Nanobody substitutions against a bacterial phage tail assembly chaperone

The target, phage tail assembly chaperone protein (E, or 41 or 14): MAYQIEVKQIKPFPVAEFEVTVSGKTQTTHIVSLEESYFKKLTEGRITAEKLVYLSFEFLLDREPNTSILKRFNLREINHYFPEYENEIVTMF

The starting nanobody, numbered sequentially along its chain: QVQLVETGGGSVQAGDSLTLSCAASERISSFALLGWYRQVPGKEREPVAALFVHSGRTNYADSVEGRFTISRDNAKNTMYLRMSSLKPEDTAVYYCAAMRLILASEEDVYWGQGTQVTVSS

A model of the two together, with the target as the first chain:
């Protein structure tokens, strides 16, 4: 299934927030929080925070429909549910 | 209000098998994620197994991979945890869990009351 993902930062670090709109069969909107320490640990500065959130939704949507994704969550939660996330996401930078 | 009721716990010997059941008060197809967690006294509750309802994906803790299987029966509104090759370190209170959406924090999870599993060496 093809999705369109739009990411907009709505709050700055140290705990950034992003509004993510996913358009597919059904449109959903999500608020994703991202702690600066987690962002730096994961990316080591190789990509922007907006790009990380975008790629993270590509990862999620390859596995689950947008209608199953919680409307508000912290990006660190992905690895708790998908243990391969941190290893795979860094290959997508 | 969602109610989850675990059954099937008990005392067994190392190497034995045991199957836990969790009956739900509503259709389990209304959830995005089903799971089992366990807790040893003095430690935090930890995930054991998860079943993603839409994709059928399953995840297991490293310590139980290859030994435990999560499954469901939609007609009976019941999820299961089949535990084989049980070890003393599997001794814990086991909780079934359900979430309407994935990536939830603990406060967004429906929990059962727990069932004790004790594995003797």
């Amino acid at each position: 299934m093809a999705y369109q993902i739009e990411v907009k930062q709505i709050k700055p670090f140290p705990v950034a927030e992003f509004e993510v709109t996913v358009s597919g069969k059904t449109q959903t909107t999500h608020i994703v929080s991202l702690e600066e320490s987690y962002f730096k640990k994961l990316t080591e500065g190789r990509i922007t925070a907006e790009k990380l959130v975008y790629l993270s939704f590509e990862f999620l949507l390859d596995r689950e429909p947008n209608t199953s994704i919680l409307k508000r969550f912290n990006l660190r939660e992905i690895n708790h549910y998908f243990p391969e996330y941190e290893n795979e996401i860094v290959t997508m930078f | 209000q969602v109610q989850l009721v675990e059954t099937g716990g008990g005392s067994v010997q190392a190497g034995d098998s045991l199957t836990l059941s969790c009956a739900a008060s509503e259709r389990i197809s209304s959830f995005a994620l089903l799971g089992w967690y366990r807790q040893v006294p003095g430690k935090e509750r930890e995930p054991v197994a998860a079943l993603f309802v839409h994709s059928g994906r399953t995840n297991y803790a490293d310590s139980v991979e290859g030994r435990f299987t999560i499954s469901r029966d939609n007609a009976k509104n019941t999820m299961y945890l089949r535990m084989s090759s049980l070890k003393p370190e599997d001794t814990a209170v086991y909780y079934c869990a359900a979430m309407r959406l994935i990536l939830a924090s603990e406060e967004d999870v429906y929990w059962g009351q727990g069932t004790q599993v004790t594995v003797s060496s």

All structures and binding effects described here are computed predictions, and none has been tested by experiment.

The binder's L101, in CDR3, rests against the target's S68, I69 and L70. What does L101P do? Predicted affinity is much lower, so the starting design remains the incumbent, the best design so far. The variant has no reliable pose. Proline restricts the backbone and may distort the loop where the neighboring I102 forms main-chain hydrogen bonds with the target.

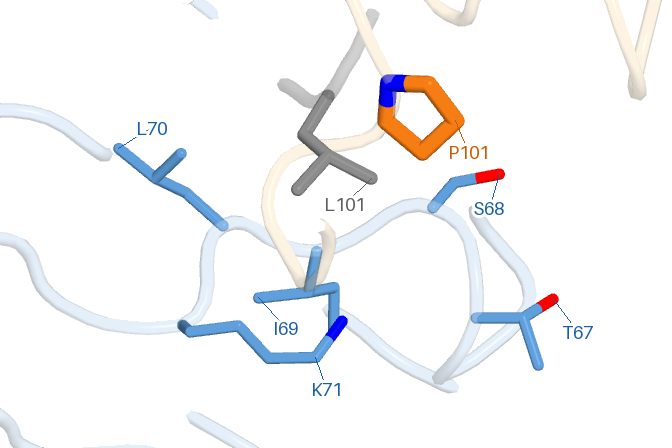
L101P laid onto the incumbent's pose near S68, I69 and L70, with the old side chain gray, the new one orange and target residues blue. Dashes in these pictures mark polar contacts in a single prediction; the text follows the consensus of the predictions, so the two can differ.

The binder's I102 packs against the target's E64, I69 and F82, while its backbone hydrogen-bonds to those of S68 and L70. How does I102Y fare? It is a far poorer predicted binder and is discarded. No dependable complex emerges, perhaps because the tyrosine ring is too bulky for a site so close to the target's backbone.

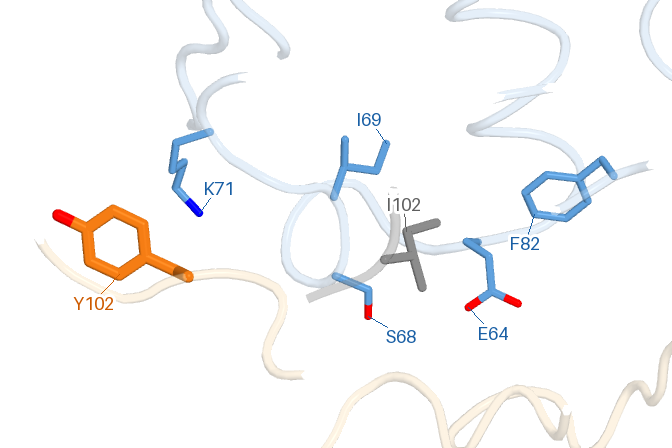
I102Y superimposed on the incumbent's pose, with target residues E64, S68, I69 and F82.

What if the binder's L101, lying along the target's S68, I69 and L70, is changed by L101H? Predicted affinity is higher, and this variant becomes the incumbent. Histidine touches the same residues, so the contacts alone do not explain the gain. A flat, partly polar ring may suit this mixed polar and nonpolar stretch.

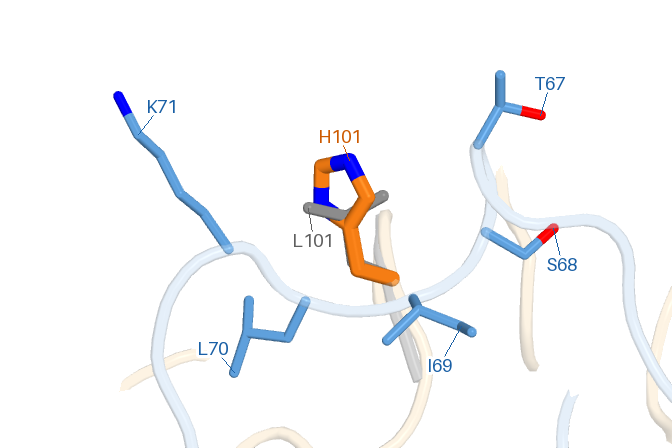
L101H beside target residues S68, I69 and L70.

The binder's L103 sits among the target's L60, F73, I78 and Y81. What follows from L103S? Predicted affinity falls steeply, and leucine stays. The variant cannot be placed with confidence. A small, polar serine would probably leave this hydrophobic pocket unfilled.

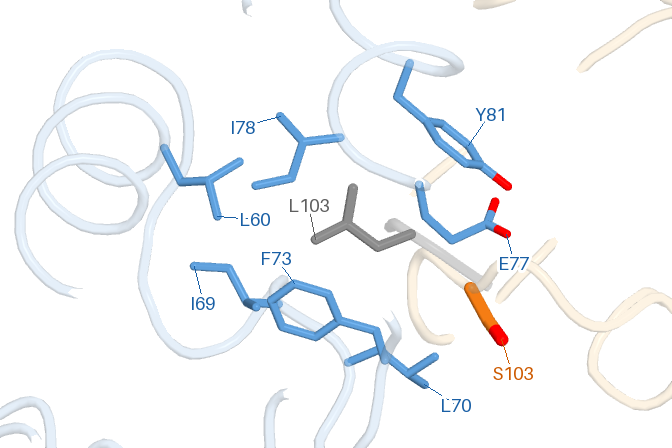
L103S overlaid on the incumbent's pose, among target residues L60, F73, I78 and Y81.

How does I102L compare, given that the binder's isoleucine touches the target's E64, I69 and F82? The result is a poorer predicted binder, which is not kept. Leucine preserves the backbone hydrogen bonds and packs against E64 and S68, but misses I69 and F82, and the binder's F52 loses the target's Y81. Since the two side chains are isomers, the branching pattern appears to matter.

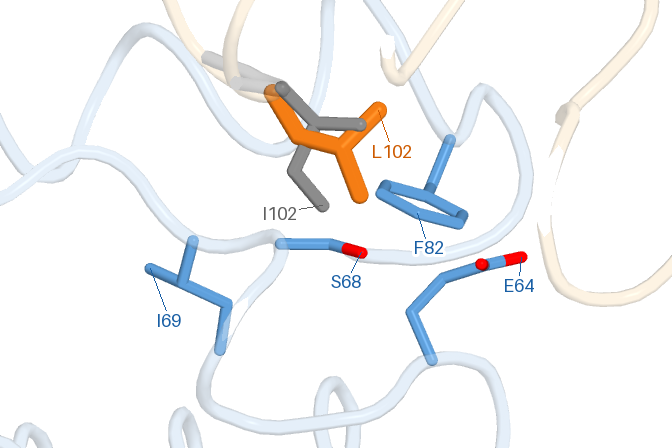
I102L with target residues E64, S68, I69 and F82.

In the binder, H54 of CDR2 touches the target's P65, while R100 and V109 of CDR3 make no steady contact. What do H54K, R100D and V109F do together? Predicted affinity is higher, and all three enter the incumbent. K54 still meets P65, D100 has no steady partner, and F109 reaches the target's Y81.

Nearby, the binder's I102 gains packing with Y81 and L103 a backbone hydrogen bond to it, while M99 loses touch with it. The binder's R57 trades packing on the target's F82 for R63. Closer enclosure of Y81 is a plausible reason for the gain, but this step cannot credit any single substitution.

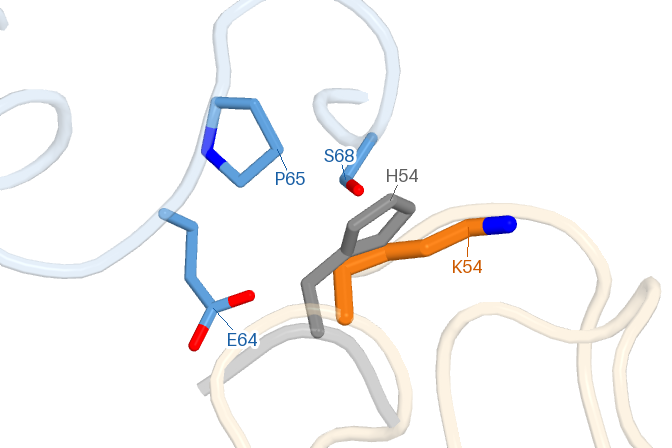
H54K near target residues E64, P65 and S68.

The binder's L33, in CDR1, touches the target's Y81, its S55 hydrogen-bonds to E64, and its I102 packs against E64, I69, Y81 and F82. What comes of combining L33V, S55I and I102A? This is a much poorer predicted binder, and the incumbent stands. No trustworthy pose is found. Two nonpolar side chains shrink and a hydrogen-bonding hydroxyl disappears, and any of these changes could contribute.

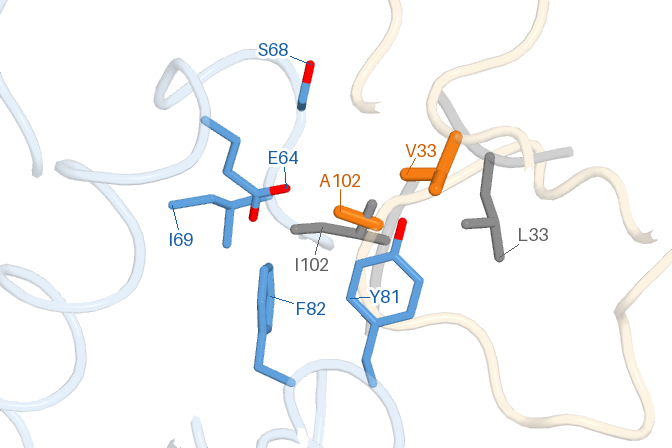
I102A and L33V with target residues E64, I69, Y81 and F82.

The binder's L103 now contacts the target's L60, F73, E77, I78 and Y81, with a backbone hydrogen bond to Y81. What is the effect of L103I? Predicted affinity is much lower, so the substitution is dropped. Isoleucine loses I78 and the hydrogen bond. The binder's I102 and F109 also lose Y81, and its R57 shifts from the target's R63 back to F82. Branching next to the backbone seems to fit this pocket badly and unsettle the neighboring contacts.

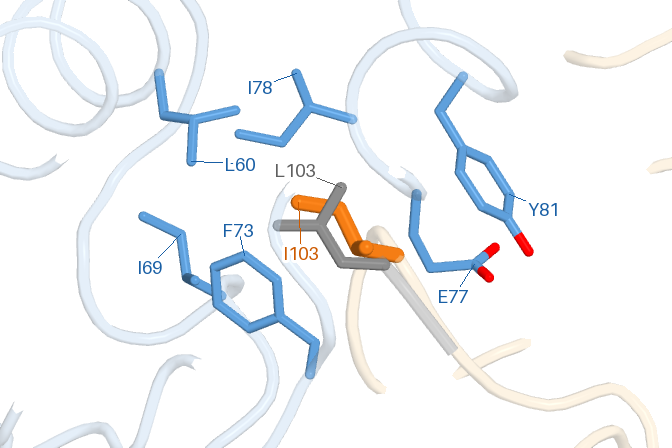
I103 from the substitution L103I, among target residues L60, F73, E77, I78 and Y81.

The binder's F52, in CDR2, packs against the target's E64, Y81 and F82. Its I102 shares those partners, and its L103 occupies the pocket by F73. How do F52L, I102T and L103G fare together? They give a far poorer predicted binder, and none is retained. The complex has no well-defined pose. Each removes nonpolar surface from the interface, though their separate shares of the loss are unknown.

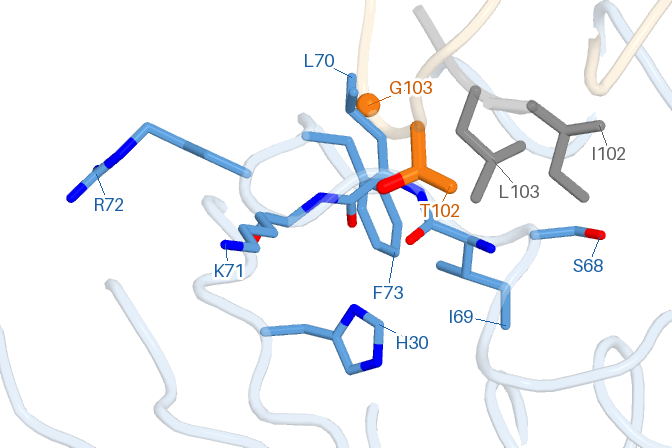
L103G and I102T laid onto the incumbent's pose, near target residues S68, I69, L70 and F73.

With the binder's K54 against the target's P65, S55 bonded to E64 and L103 in its pocket, what do K54R, S55T and L103G bring? Predicted affinity drops sharply, leaving the incumbent in place. R54 hydrogen-bonds to the target's S68 instead of touching P65, and T55 keeps the bond to E64 while also packing against it. G103 retains only the backbone bond to Y81, and the binder's I102 exchanges I69 and F82 for S68. The emptied pocket is a likely cause, although this step does not isolate it.

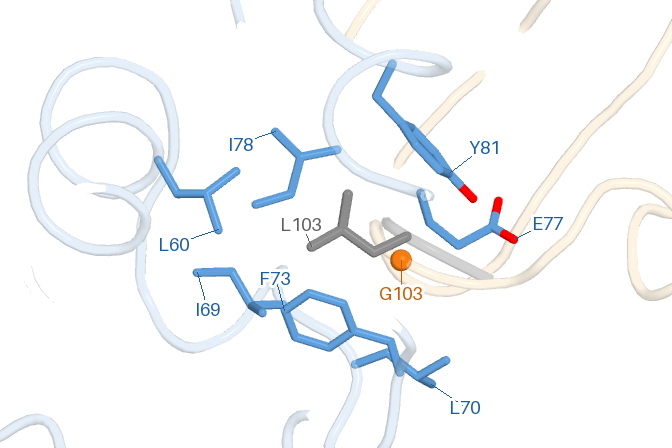
L103G with target residues L60, F73, I78 and Y81.

The binder's L33 touches only the target's Y81. Where does L33Y lead? It yields a better predicted binder, which takes over as the incumbent. Y33 has the same partner, and no contacts change elsewhere. Its aromatic ring may offer Y81 a broader packing surface than leucine does.

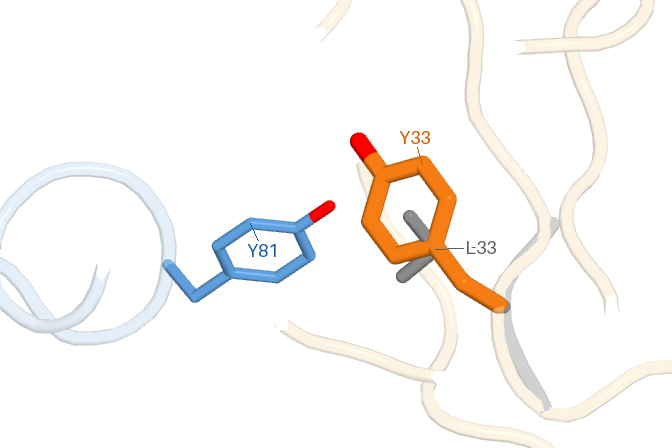
L33Y beside the target's Y81.

The binder's F109 also leans on the target's Y81. What does the added hydroxyl of F109Y do? Predicted affinity is about the same, and the incumbent keeps phenylalanine. Y109 both packs against Y81 and hydrogen-bonds to it, but the backbone bond from the binder's L103 to Y81 disappears. The gain and the loss may cancel.

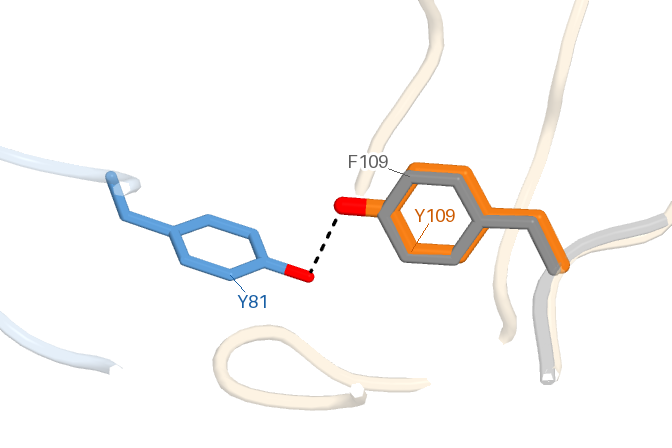
F109Y next to the target's Y81.

What happens when F52R replaces the binder's ring that lies against the target's E64, Y81 and F82? The variant is a much poorer predicted binder and is set aside. Its pose is uncertain. Arginine could in principle pair with E64, but a flexible, charged chain is probably a poor stand-in for a ring among aromatic neighbors.

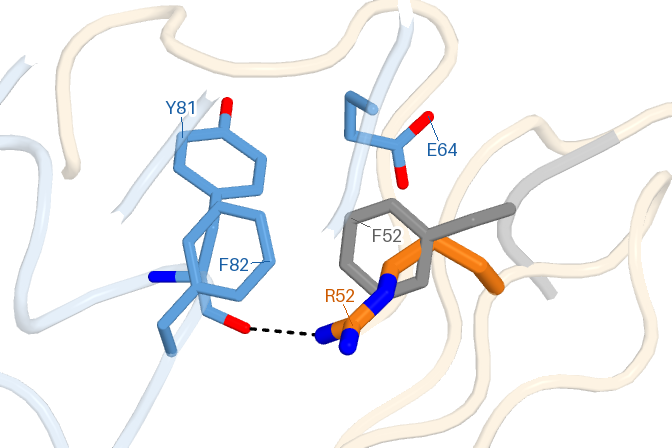
F52R with target residues E64, Y81 and F82.

How does the smaller F52T fare in the same place, beside the target's E64, Y81 and F82? Predicted affinity is far lower, and F52 stays. Threonine forms a hydrogen bond to E64 but gives up all of the ring's packing. The polar contact apparently cannot make up for the lost aromatic surface.

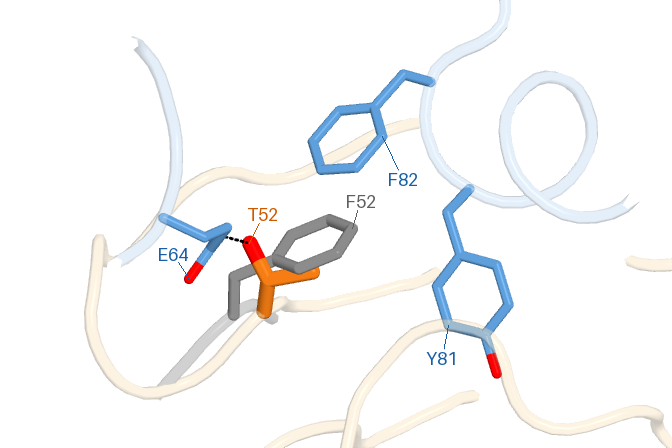
F52T alongside target residues E64, Y81 and F82.

What does L103V do to the binder's leucine, which reaches the target's L60, F73, E77, I78 and Y81? It makes a poorer predicted binder and is not adopted. Valine touches only F73 and I78, and the backbone bond to Y81 is gone. It is shorter than leucine and branches early, as isoleucine does, so both reach and shape seem to count.

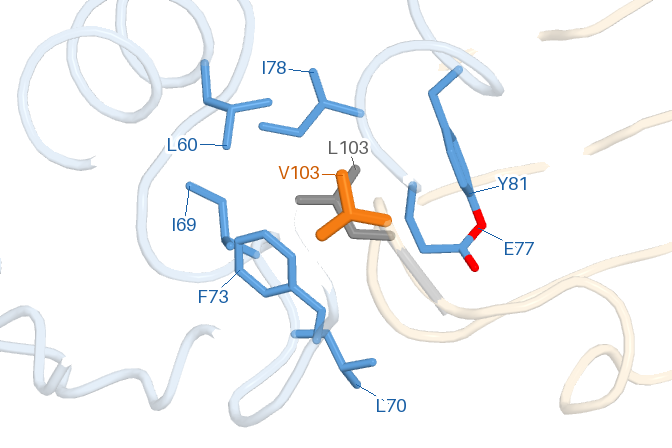
L103V among target residues L60, F73, E77, I78 and Y81.

The binder's S55 hydrogen-bonds to the target's E64. What is the result of S55N? Predicted affinity is much lower, and serine remains. There is no reliable pose to show why. Asparagine can also donate hydrogen bonds, but its longer amide may not fit the geometry that the hydroxyls of serine and threonine both satisfy.

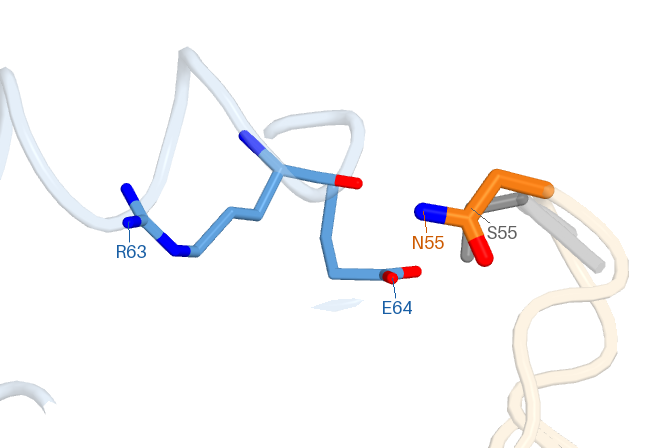
S55N superimposed on the incumbent's pose, near target residues R63 and E64.

How does F52I compare with the binder's phenylalanine, packed against the target's E64, Y81 and F82? It is a far poorer predicted binder, so the incumbent holds. No convincing pose results. Together with the arginine and threonine variants, this suggests that the site needs a broad, flat ring and that hydrophobicity alone is insufficient.

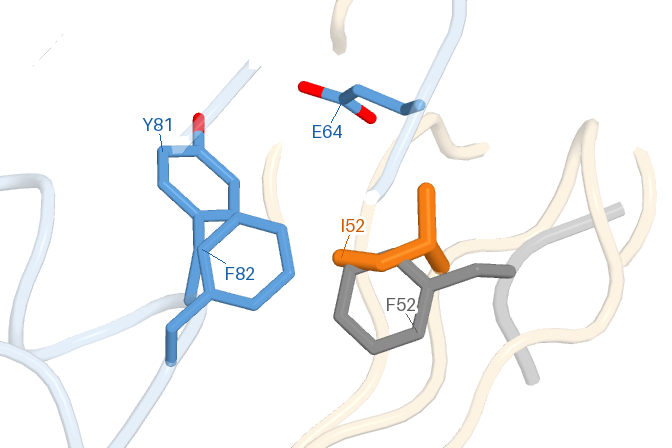
F52I beside target residues E64, Y81 and F82.

The binder's I102 lies against the target's E64, I69, Y81 and F82. What does I102R do there? Predicted affinity falls a long way, and isoleucine is kept. The variant finds no dependable pose. Despite the nearby acidic E64, a long, charged side chain probably fits poorly among the other, largely nonpolar partners.

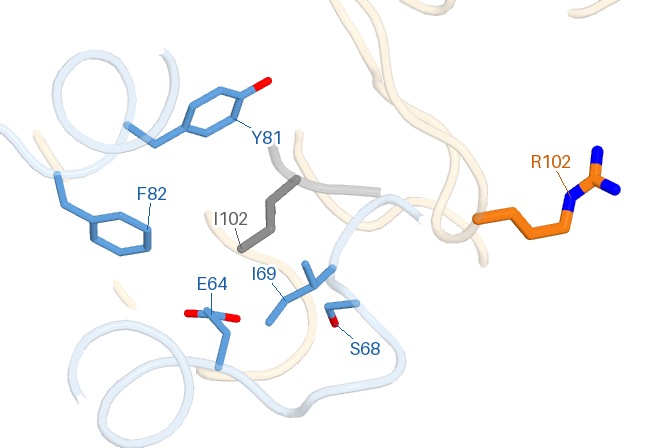
I102R overlaid on the incumbent's pose, with target residues E64, I69, Y81 and F82.

The best design overall carries L33Y, H54K, R100D, L101H and V109F. It has a confidently modeled interface and much higher predicted affinity than the starting nanobody.

Its sequence is: QVQLVETGGGSVQAGDSLTLSCAASERISSFAYLGWYRQVPGKEREPVAALFVKSGRTNYADSVEGRFTISRDNAKNTMYLRMSSLKPEDTAVYYCAAMDHILASEEDFYWGQGTQVTVSS

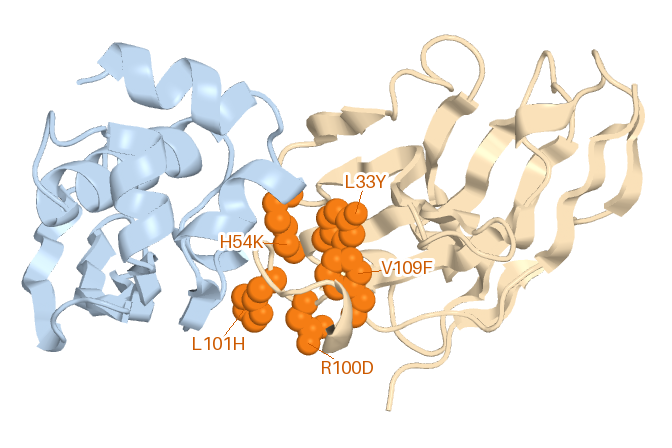
The whole final complex, with the target pale blue, the binder pale orange and the side chains that differ from the start as orange spheres.

The predictions favor a binder that fills the target's hydrophobic patch with precisely shaped side chains. Leucine at binder position 103 suits the pocket of L60, F73, I78 and Y81. Isoleucine at 102 spans E64, I69, Y81 and F82 while its backbone bonds to S68 and L70. Around the target's Y81, the models favor aromatic rings: phenylalanine at binder position 52, tyrosine at 33, and either at 109.

Polar groups complete the modeled interface. The binder's H101 lies along the target's S68 to L70, its S55 offers a small hydroxyl to E64, and its N59 and A104 hydrogen-bond with Y81. K54 and D100 belong to a favorable combination in the binder, but their individual value is unknown.

The predictions argue against proline at binder position 101, asparagine at 55, and smaller, aliphatic or charged replacements at 52. They also disfavor bulky or charged residues at 102, smaller ones at 103, and even exchanging leucine and isoleucine at either position. In these models, no added hydrogen bond makes up for lost packing in this core.